A Nanobody Against a CutC Homolog: Which Side Chains Suit the Site?

How does a binder grip a surface that is greasy in one place, acidic in another and lined with small polar residues in between? That is the problem posed by this site on the copper homeostasis protein CutC homolog from Secundilactobacillus. Phe155, Leu158 and Leu185 offer apolar surface, Asp156 and Glu183 carry negative charge, and serines such as Ser177, Ser180 and Ser188 sit among them with exposed backbone. Every structure and outcome here is computed, not measured: each effect comes from comparing the interface scores that a structure prediction model gives to two designs.

The target sequence: MIKMPLIENATQLPELVGQAGLRHLLITDNLTNGGTTVSKGVMAESIRYAHENGASLDFVIRPRIGQAQYTDTELKIMEADILEAQQLGADGVVMSALGPDNTLDTDGLNNLIAAAGGMTLSFNHDLDTLTETDQTAALDWLAAAGFDRVLTTNFDHLSDRIKLAQDKGLSLVPISSSTSATETLVASAALNYVIEIQK

The binder is a nanobody, numbered sequentially along the chain. The starting sequence, the first incumbent: QVQLQESGGGLVQAGGSLRLSCAASAAISRFDLVGWYRQAPGKERAAAAAALRDGTGGAADSVKGRFTISRDNAKNTVYLQMNSLKPEDTAVYYCAAINVLDPDDRYWGQGTQVTVSS

This is the structural model for those sequences.
């Protein structure tokens, strides 16, 4: 089981990578509001620092706070940000895109996936807004599209949902807000990954 | 606020069993996780076992196969069945109720002493 810190910008990166020895991190801006894409400067400097210290970085790609139903312009912004992350050497991206009926925006996602190249693909917790039946169909699509992970903030039926995702070749990754919540989650279920929000 | 009250601790011989109970003053179904932590003398408090809202759960590696957690949402009660007890299981055991996404929305009981004699 791997714990992946989710941090705001690069503020805590030297402490977590250099001193605490953590090797898999996620970076976002506006963490308390749900997370948005960081600046190109943050991407470039944080990737260089992390790679020099044997760590990998995934970046949250989200053009604004709020629901994941994006306009064509917002999808273009996400595509450009993913291309920038890829060119700078990021290890992965976290993204989501939903249609107006709270289903996957598969056309938008195909364009974003193409921009990602060979980076690790994670789908953000926006999948939690779908019904249980629609989530199952979405997991099939995400697995076939080459996603590696799906993030969640919904802990209902977590053990069954982890198994369902694993059977489809995906890792369902819960997001935790504290070390004690992480410890309790790890004790409650067989997890491959956990994301822990750093303050 | 939610109050948690543990019971069932005590002195037991190595190889014995105990069952801890934790009564909650409010519906435990509102918490993502319920669990048992333990703190041995001179050590940090650590998770021993935890259960999700649907009643599925597990135990930490150090006690896996020996400790079993269960929750009865209708009775607002959490249980810890401890079997094959060892002297190193001697600790204060705390019941916990935790919402994963709110670091301030978590509650602890006062603790119950478990002492395992050799």
């Amino acid at each position: 089981m791997i714990k992946m810190p989710l941090i705001e910008n690069a503020t805590q990166l030297p402490e977590l990578v250099g001193q605490a020895g953590l090797r898999h991190l996620l970076i976002t801006d506006n963490l308390t509001n749900g997370g948005t894409t960081v600046s190109k400067g943050v991407m470039a400097e944080s990737i260089r620092y992390a790679h020099e210290n044997g760590a990998s970085l995934d970046f949250v790609i989200r053009p604004r706070i709020g629901q994941a139903q994006y306009t064509d312009t917002e999808l273009k912004i996400m595509e450009a940000d993913i291309l920038e992350a890829q060119q700078l050497g990021a290890d992965g991206v976290v993204m989501s895109a939903l249609g107006p009926d709270n289903t996957l925006d598969t056309d938008g996602l195909n364009n974003l996936i193409a921009a990602a190249g060979g980076m690790t693909l994670s789908f953000n917790h926006d999948l939690d807004t779908l019904t249980e039946t629609d989530q199952t169909a979405a997991l099939d699509w995400l697995a076939a599209a080459g996603f590696d992970r799906v993030l969640t903030t919904n802990f209902d039926h977590l053990s069954d949902r982890i198994k369902l995702a694993q059977d489809k070749g995906l890792s369902l990754v819960p997001i935790s807000s504290s070390t004690s919540a992480t410890e309790t989650l790890v004790a409650s279920a067989a997890l491959n990954y956990v994301i822990e929000i750093q303050k | 606020q939610v109050q948690l009250q543990e019971s069932g601790g005590g002195l037991v011989q190595a190889g014995g069993s105990l069952r801890l109970s934790c009564a909650a003053s409010a519906a435990i179904s509102r918490f993502d996780l319920v669990g048992w932590y333990r703190q041995a003398p001179g050590k940090e408090r650590a998770a021993a076992a935890a259960a999700l809202r649907d009643g599925t759960g597990g135990a930490a590696d150090s006690v896996k196969g020996r400790f079993t957690i269960s929750r009865d949402n209708a009775k607002n009660t959490v249980y810890l069945q401890m079997n094959s007890l060892k002297p190193e299981d001697t600790a204060v055991y705390y019941c916990a109720a935790i919402n994963v996404l709110d670091p301030d929305d978590r509650y602890w009981g006062q603790g119950t002493q478990v002492t395992v004699s050799s």

1. What follows from asparagine in place of Gly58, in CDR2?
Prediction: this mutant ranks far lower, and the incumbent stays. In the incumbent, the backbone of Gly58 hydrogen-bonds with the backbone of the target's Ala187. The mutant has no pose reliable enough to show what Asn58 does. Perhaps the added side chain is too bulky for this version of the interface.

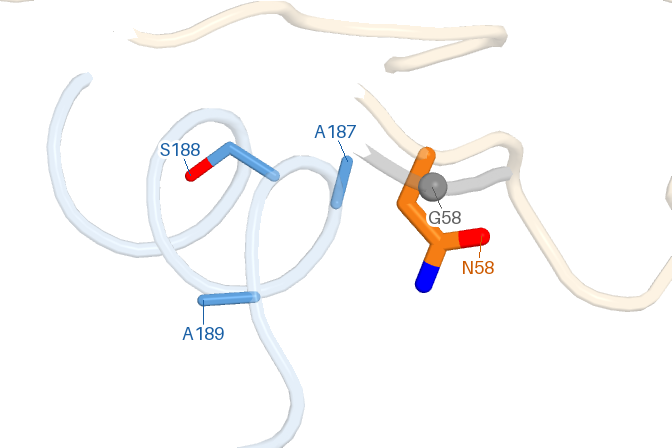
Asparagine (orange) in place of Gly58 (gray), near the target's Ala187 and Ser188 (blue). Here and below, any dashes link polar atoms that lie close in one sampled model; the text goes by what most predictions agree on, which may be fewer bonds.

2. What does methionine do in place of Asp32, in CDR1?
Prediction: the replacement is very harmful, so the incumbent stays. Asp32 packs against the target's Phe155. Methionine trades a charge for a larger apolar side chain, which might seem suited to an aromatic neighbor, yet the modelled pose is too uncertain to read. The contacts do not explain the result.

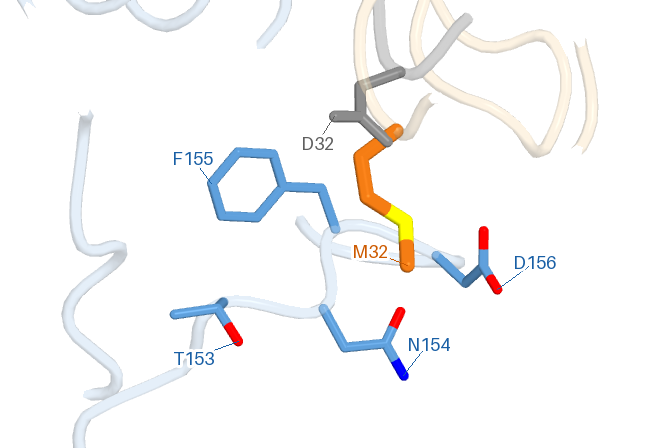
Methionine in place of Asp32, near the target's Phe155 and Asp156.

3. And if Gly58 gives way to glutamine instead?
Prediction: a far poorer predicted binder, and the incumbent is kept. The contact at stake is again the backbone hydrogen bond with the target's Ala187, and again the model cannot place the mutant with confidence. Glutamine is longer than asparagine and equally polar, so bulk at this position may be the difficulty here too.

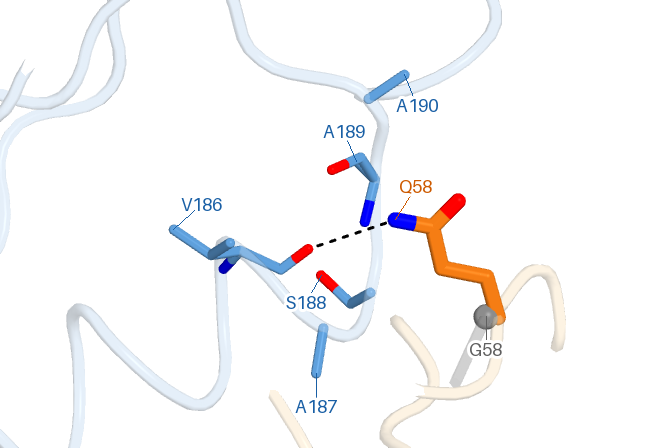
Glutamine in place of Gly58, near the target's Ala187 and Ser188.

4. Leu52 lies in CDR2. What happens with methionine there?
Prediction: the effect is strongly negative, and the incumbent holds. Leu52 packs on the target's Leu158 and Ser188. Methionine is also apolar, so the change is one of shape and flexibility more than polarity. With no dependable pose for the mutant, the cause stays open.

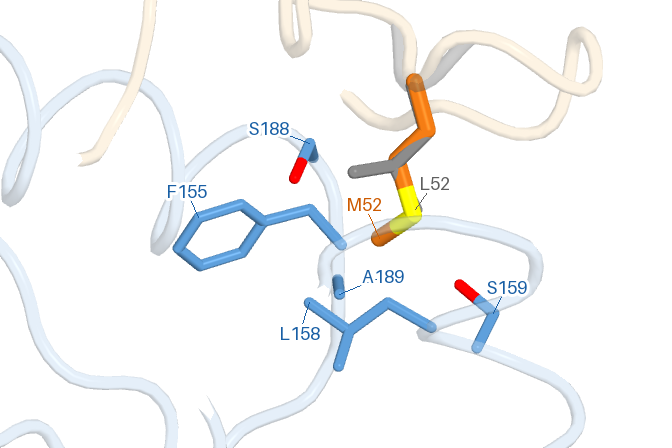
Methionine in place of Leu52, laid onto the earlier design's pose, near the target's Leu158 and Ser188.

5. Can lysine stand in for Arg53, in CDR2?
Prediction: it is inferior by the score, plainly though not drastically, and the incumbent remains. Both side chains are positively charged, and both form a modelled salt bridge with the target's Asp156. The listed contact is therefore unchanged and does not account for the loss; charge alone seems not to be the whole story.

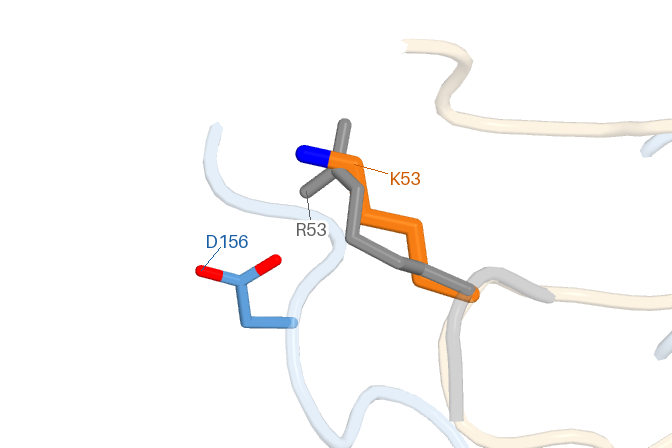
Lysine in place of Arg53, facing the target's Asp156.

6. What does serine bring in place of Arg106, in CDR3?
Prediction: this mutant is superior by the score and becomes the incumbent. Arg106 hydrogen-bonds to the target's Ser180, while Ser106 makes no lasting contact with the target. A contact is lost, yet the design ranks higher. Possibly a long, charged side chain costs more to hold in place than its single hydrogen bond returns.

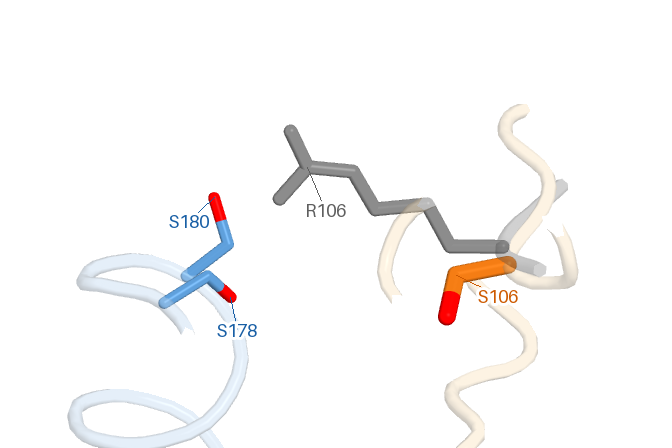
Serine in place of Arg106, near the target's Ser178 and Ser180.

7. Three CDR2 replacements come together: glycine for Asp54, alanine for Gly58 and isoleucine for Ala59. How does the set fare?
Prediction: it is a far poorer predicted binder, and the incumbent with Ser106 stays. There, Asp54 packs on the target's His157, although it also lies near the like-charged Asp160. Gly58 and Ala59 touch the target only lightly, around Ala187. The mutant's pose is unreliable, and nothing here separates the three effects.

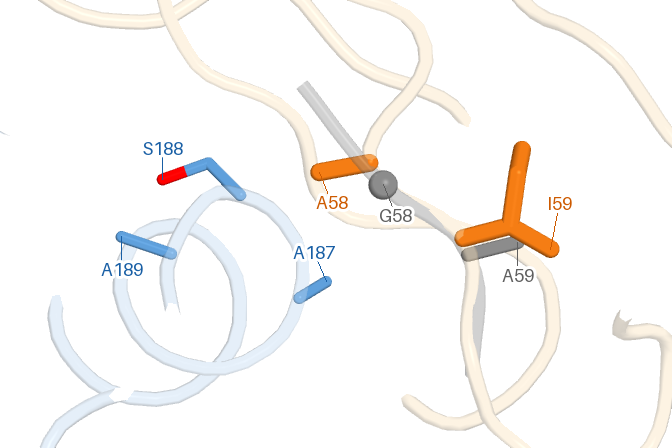
Alanine in place of Gly58 and isoleucine in place of Ala59, laid onto the earlier design's pose, near the target's Ala187 and Ser188.

8. Now serine replaces Gly57 and asparagine replaces Gly58 in CDR2, while asparagine replaces Val100 in CDR3. What is the joint effect?
Prediction: positive, and this mutant becomes the incumbent. Val100 packs on the target's Phe155, Ser176 and Leu185, and its backbone bonds to Ser177. Asn100 keeps Phe155 and that backbone bond, and its side chain adds hydrogen bonds to Ser177 and to the backbone of Ile175 and Ser177. Asn58 packs on Ser188 and shares a backbone hydrogen bond with it; Ser57 changes little. A polar side chain may suit this polar stretch at position 100, but the gain belongs to the set.

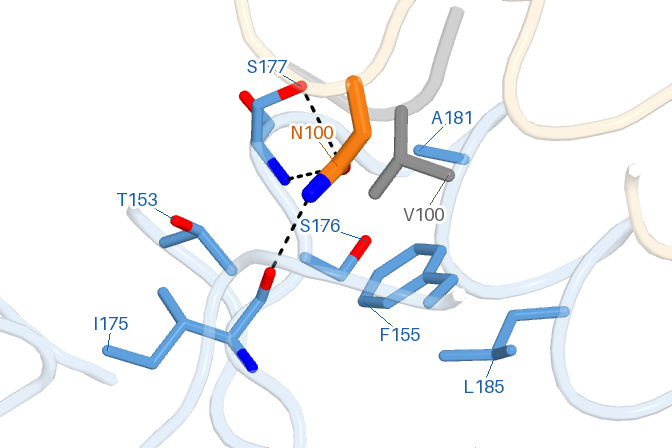
Asparagine in place of Val100, near the target's Phe155, Ile175 and Ser177.

9. In this new setting, what does methionine do in place of Leu52?
Prediction: the replacement is helpful, and the mutant takes over as the incumbent. Met52 keeps the packing on the target's Leu158 but loses that on Ser188, and Ile98 loses its contact with Ser180. Fewer contacts, then, and a higher rank, which the contacts do not explain. The same replacement was very harmful in the starting design, so its effect depends on its surroundings.

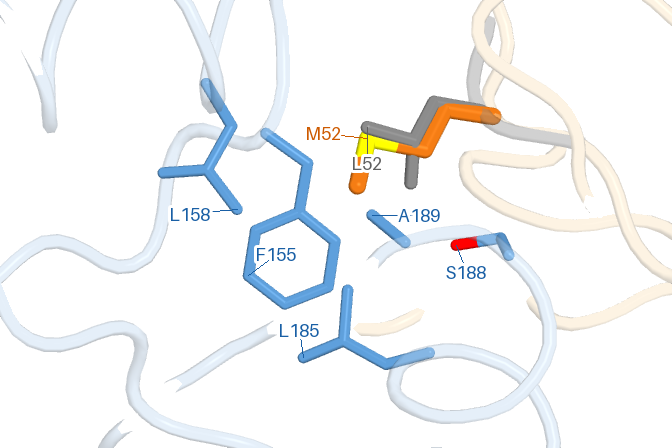
Methionine in place of Leu52, near the target's Leu158 and Ser188.

10. Serine for Gly35 in CDR1, glycine for Asn58 and histidine for Pro103 in CDR3: what do they do together?
Prediction: the effect is strongly negative, and the incumbent stays. Ser35 gains packing on the target's Thr184. Gly58 returns to a backbone hydrogen bond with Ala187, giving up Ser188. His103 leaves Ser177 to pack on and hydrogen-bond with Lys199. New contacts do not rescue the design, and no single replacement can be blamed.

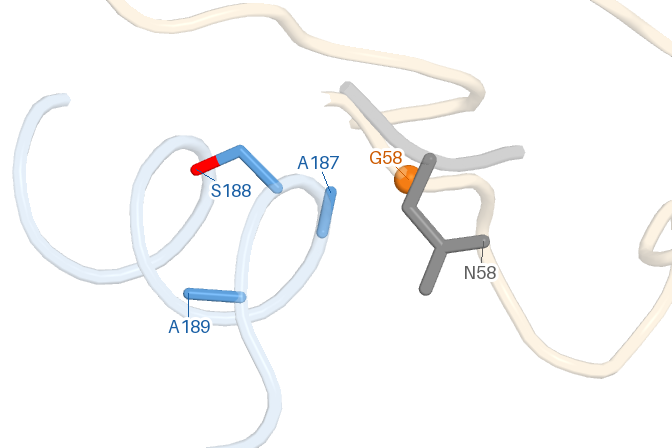
Glycine in place of Asn58, near the target's Ala187 and Ser188.

11. Suppose isoleucine replaces both Leu33 and Val34 in CDR1, and lysine replaces Asn100. Is this tolerated?
Prediction: no, it ranks far lower, and the incumbent is retained. Leu33 packs on the target's Phe155, Ala181, Thr184 and Leu185, while Asn100 supplies the hydrogen bonds around Ser177. Val34 has only slight contact with Thr184. The mutant's pose cannot be trusted, and the three effects remain entangled.

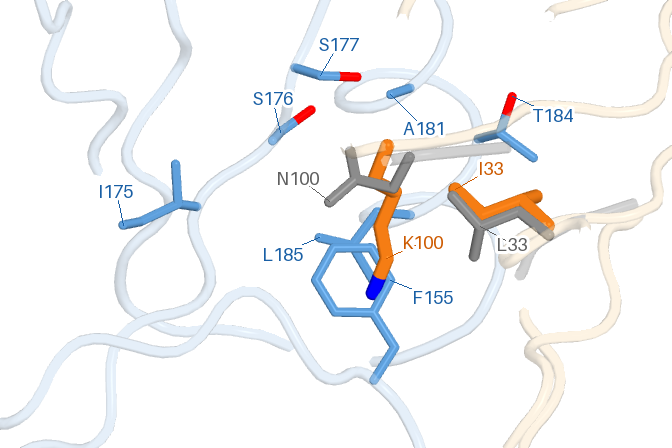
Lysine in place of Asn100 and isoleucine in place of Leu33, laid onto the earlier design's pose, near the target's Phe155, Ser177 and Leu185.

12. What if valine alone replaces Asn100?
Prediction: it is far inferior by the score, and the incumbent stays. Val100 packs on the target's Phe155, Ser176 and Ala181 and keeps its backbone bonds to Ser177, but the side-chain hydrogen bonds to Ile175 and Ser177 are gone. Leu33 also loses Phe155 and Ala181. Since this is a single change, it suggests that the polar side chain matters here: valine cannot make those hydrogen bonds.

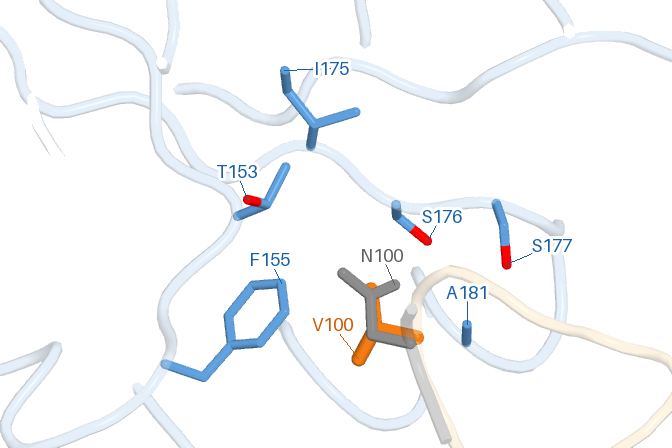
Valine in place of Asn100, near the target's Phe155, Ile175 and Ser177.

13. And isoleucine alone in place of Leu33?
Prediction: very harmful, with the incumbent unchanged. Leu33 touches Phe155, Ala181, Thr184 and Leu185 on the target, and the mutant has no trustworthy pose to compare. Both side chains are apolar and equal in atom count, so the difference probably lies in shape: isoleucine branches closer to the backbone.

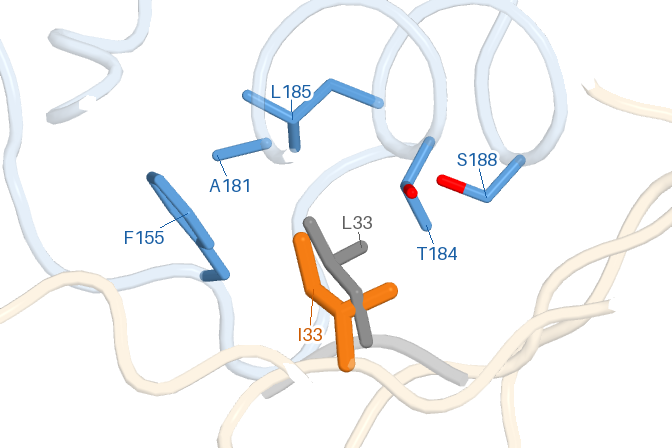
Isoleucine in place of Leu33, near the target's Phe155, Ala181 and Leu185.

14. Glycine replaces Ser57 and Asn58, and valine replaces Asn100. How does the incumbent compare?
Prediction: the mutant ranks far lower, so the incumbent stays. Val100 regains packing on the target's Ser176, Ala181 and Leu185 but loses the side-chain hydrogen bonds. Gly58 has only light contact with Ala187 and Ser188, and Leu33 again loses Phe155 and Ala181. Valine at 100 was harmful alone; the share of the two glycines is unknown.

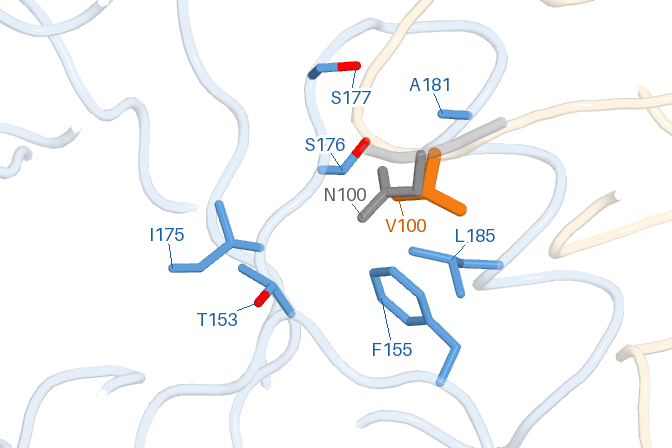
Valine in place of Asn100, near the target's Phe155, Ser177 and Leu185.

15. What of proline for Ala50, glutamine for Met52 and leucine for Ile98?
Prediction: a far poorer predicted binder, and the incumbent stands. Ala50 packs on the target's Thr184, Ala187 and Ser188, Met52 on Leu158, and Ile98 on Ala181 and Thr184. No confident placement emerges for the mutant. Polar glutamine may suit Leu158 poorly, but the set does not test that separately.

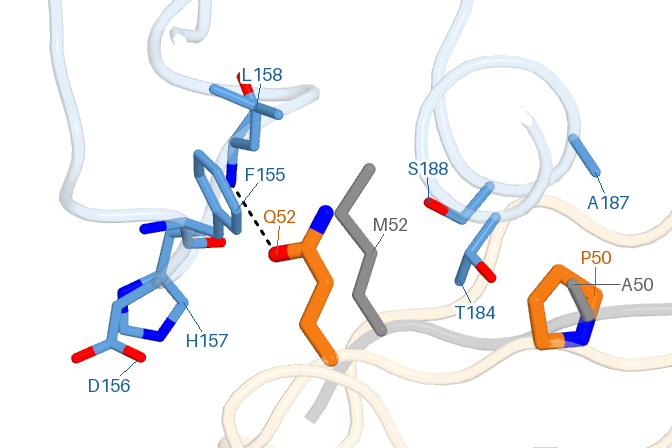
Glutamine in place of Met52 and proline in place of Ala50, near the target's Leu158, Thr184 and Ala187.

16. Finally, proline replaces Asp54 and Ser57, and leucine replaces Asn100. Where does that leave the binder?
Prediction: far lower in rank, and the incumbent stays. Asp54 packs on the target's His157 and hydrogen-bonds to its backbone, whereas neither proline keeps a lasting contact. The modelled pose itself changes: Leu100 now packs on Glu79 and Leu83, away from the Ser177 stretch. Which replacement drives the shift is not resolved.

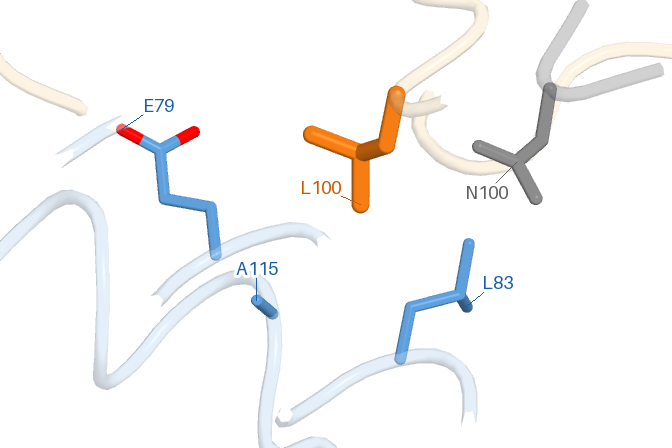
Leucine in place of Asn100, with the old binder laid onto the new pose, near the target's Glu79 and Leu83.

The best design overall is therefore the mutant from question 9. It carries Met52, Ser57, Asn58, Asn100 and Ser106, and is predicted to be far superior to the start. Its sequence: QVQLQESGGGLVQAGGSLRLSCAASAAISRFDLVGWYRQAPGKERAAAAAAMRDGTSNAADSVKGRFTISRDNAKNTVYLQMNSLKPEDTAVYYCAAINNLDPDDSYWGQGTQVTVSS

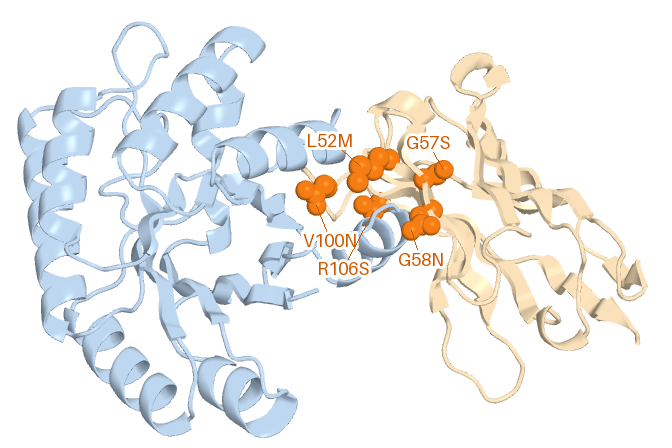
The whole final complex, target pale blue and binder pale orange, with the side chains that differ from the start as orange spheres.

What does this target want from a binder? The predictions favor an apolar core with polar contacts around it. At position 33 they favor leucine, facing Phe155, Ala181, Thr184 and Leu185; isoleucine is very harmful even alone. At 100 they favor asparagine, whose side chain can hydrogen-bond around Ile175 and Ser177. Valine there is far worse in the later design, while lysine and leucine failed only in company.

At 53, arginine is preferred to lysine opposite Asp156, though both keep the salt bridge. At 32, aspartate is preferred to methionine, for reasons the contacts do not show. At 106, serine is preferred to arginine, so an extra hydrogen bond is not always worth keeping.

Other lessons depend on context. Methionine at 52 hurts the starting design but helps once Ser57, Asn58, Asn100 and Ser106 are present. Asparagine at 58 hurts alone in the starting design, yet belongs to a helpful set. Ala50, Asp54 and Ile98 make plausible contacts in the final model, but their replacements were tried only in groups, so their separate worth is unproven. The same doubt covers proline in CDR2, which appears only in harmful sets.

The predictions therefore advise against changing the shape of Leu33, giving up the polar side chain of Asn100, or assuming that a replacement will behave the same way in a different background.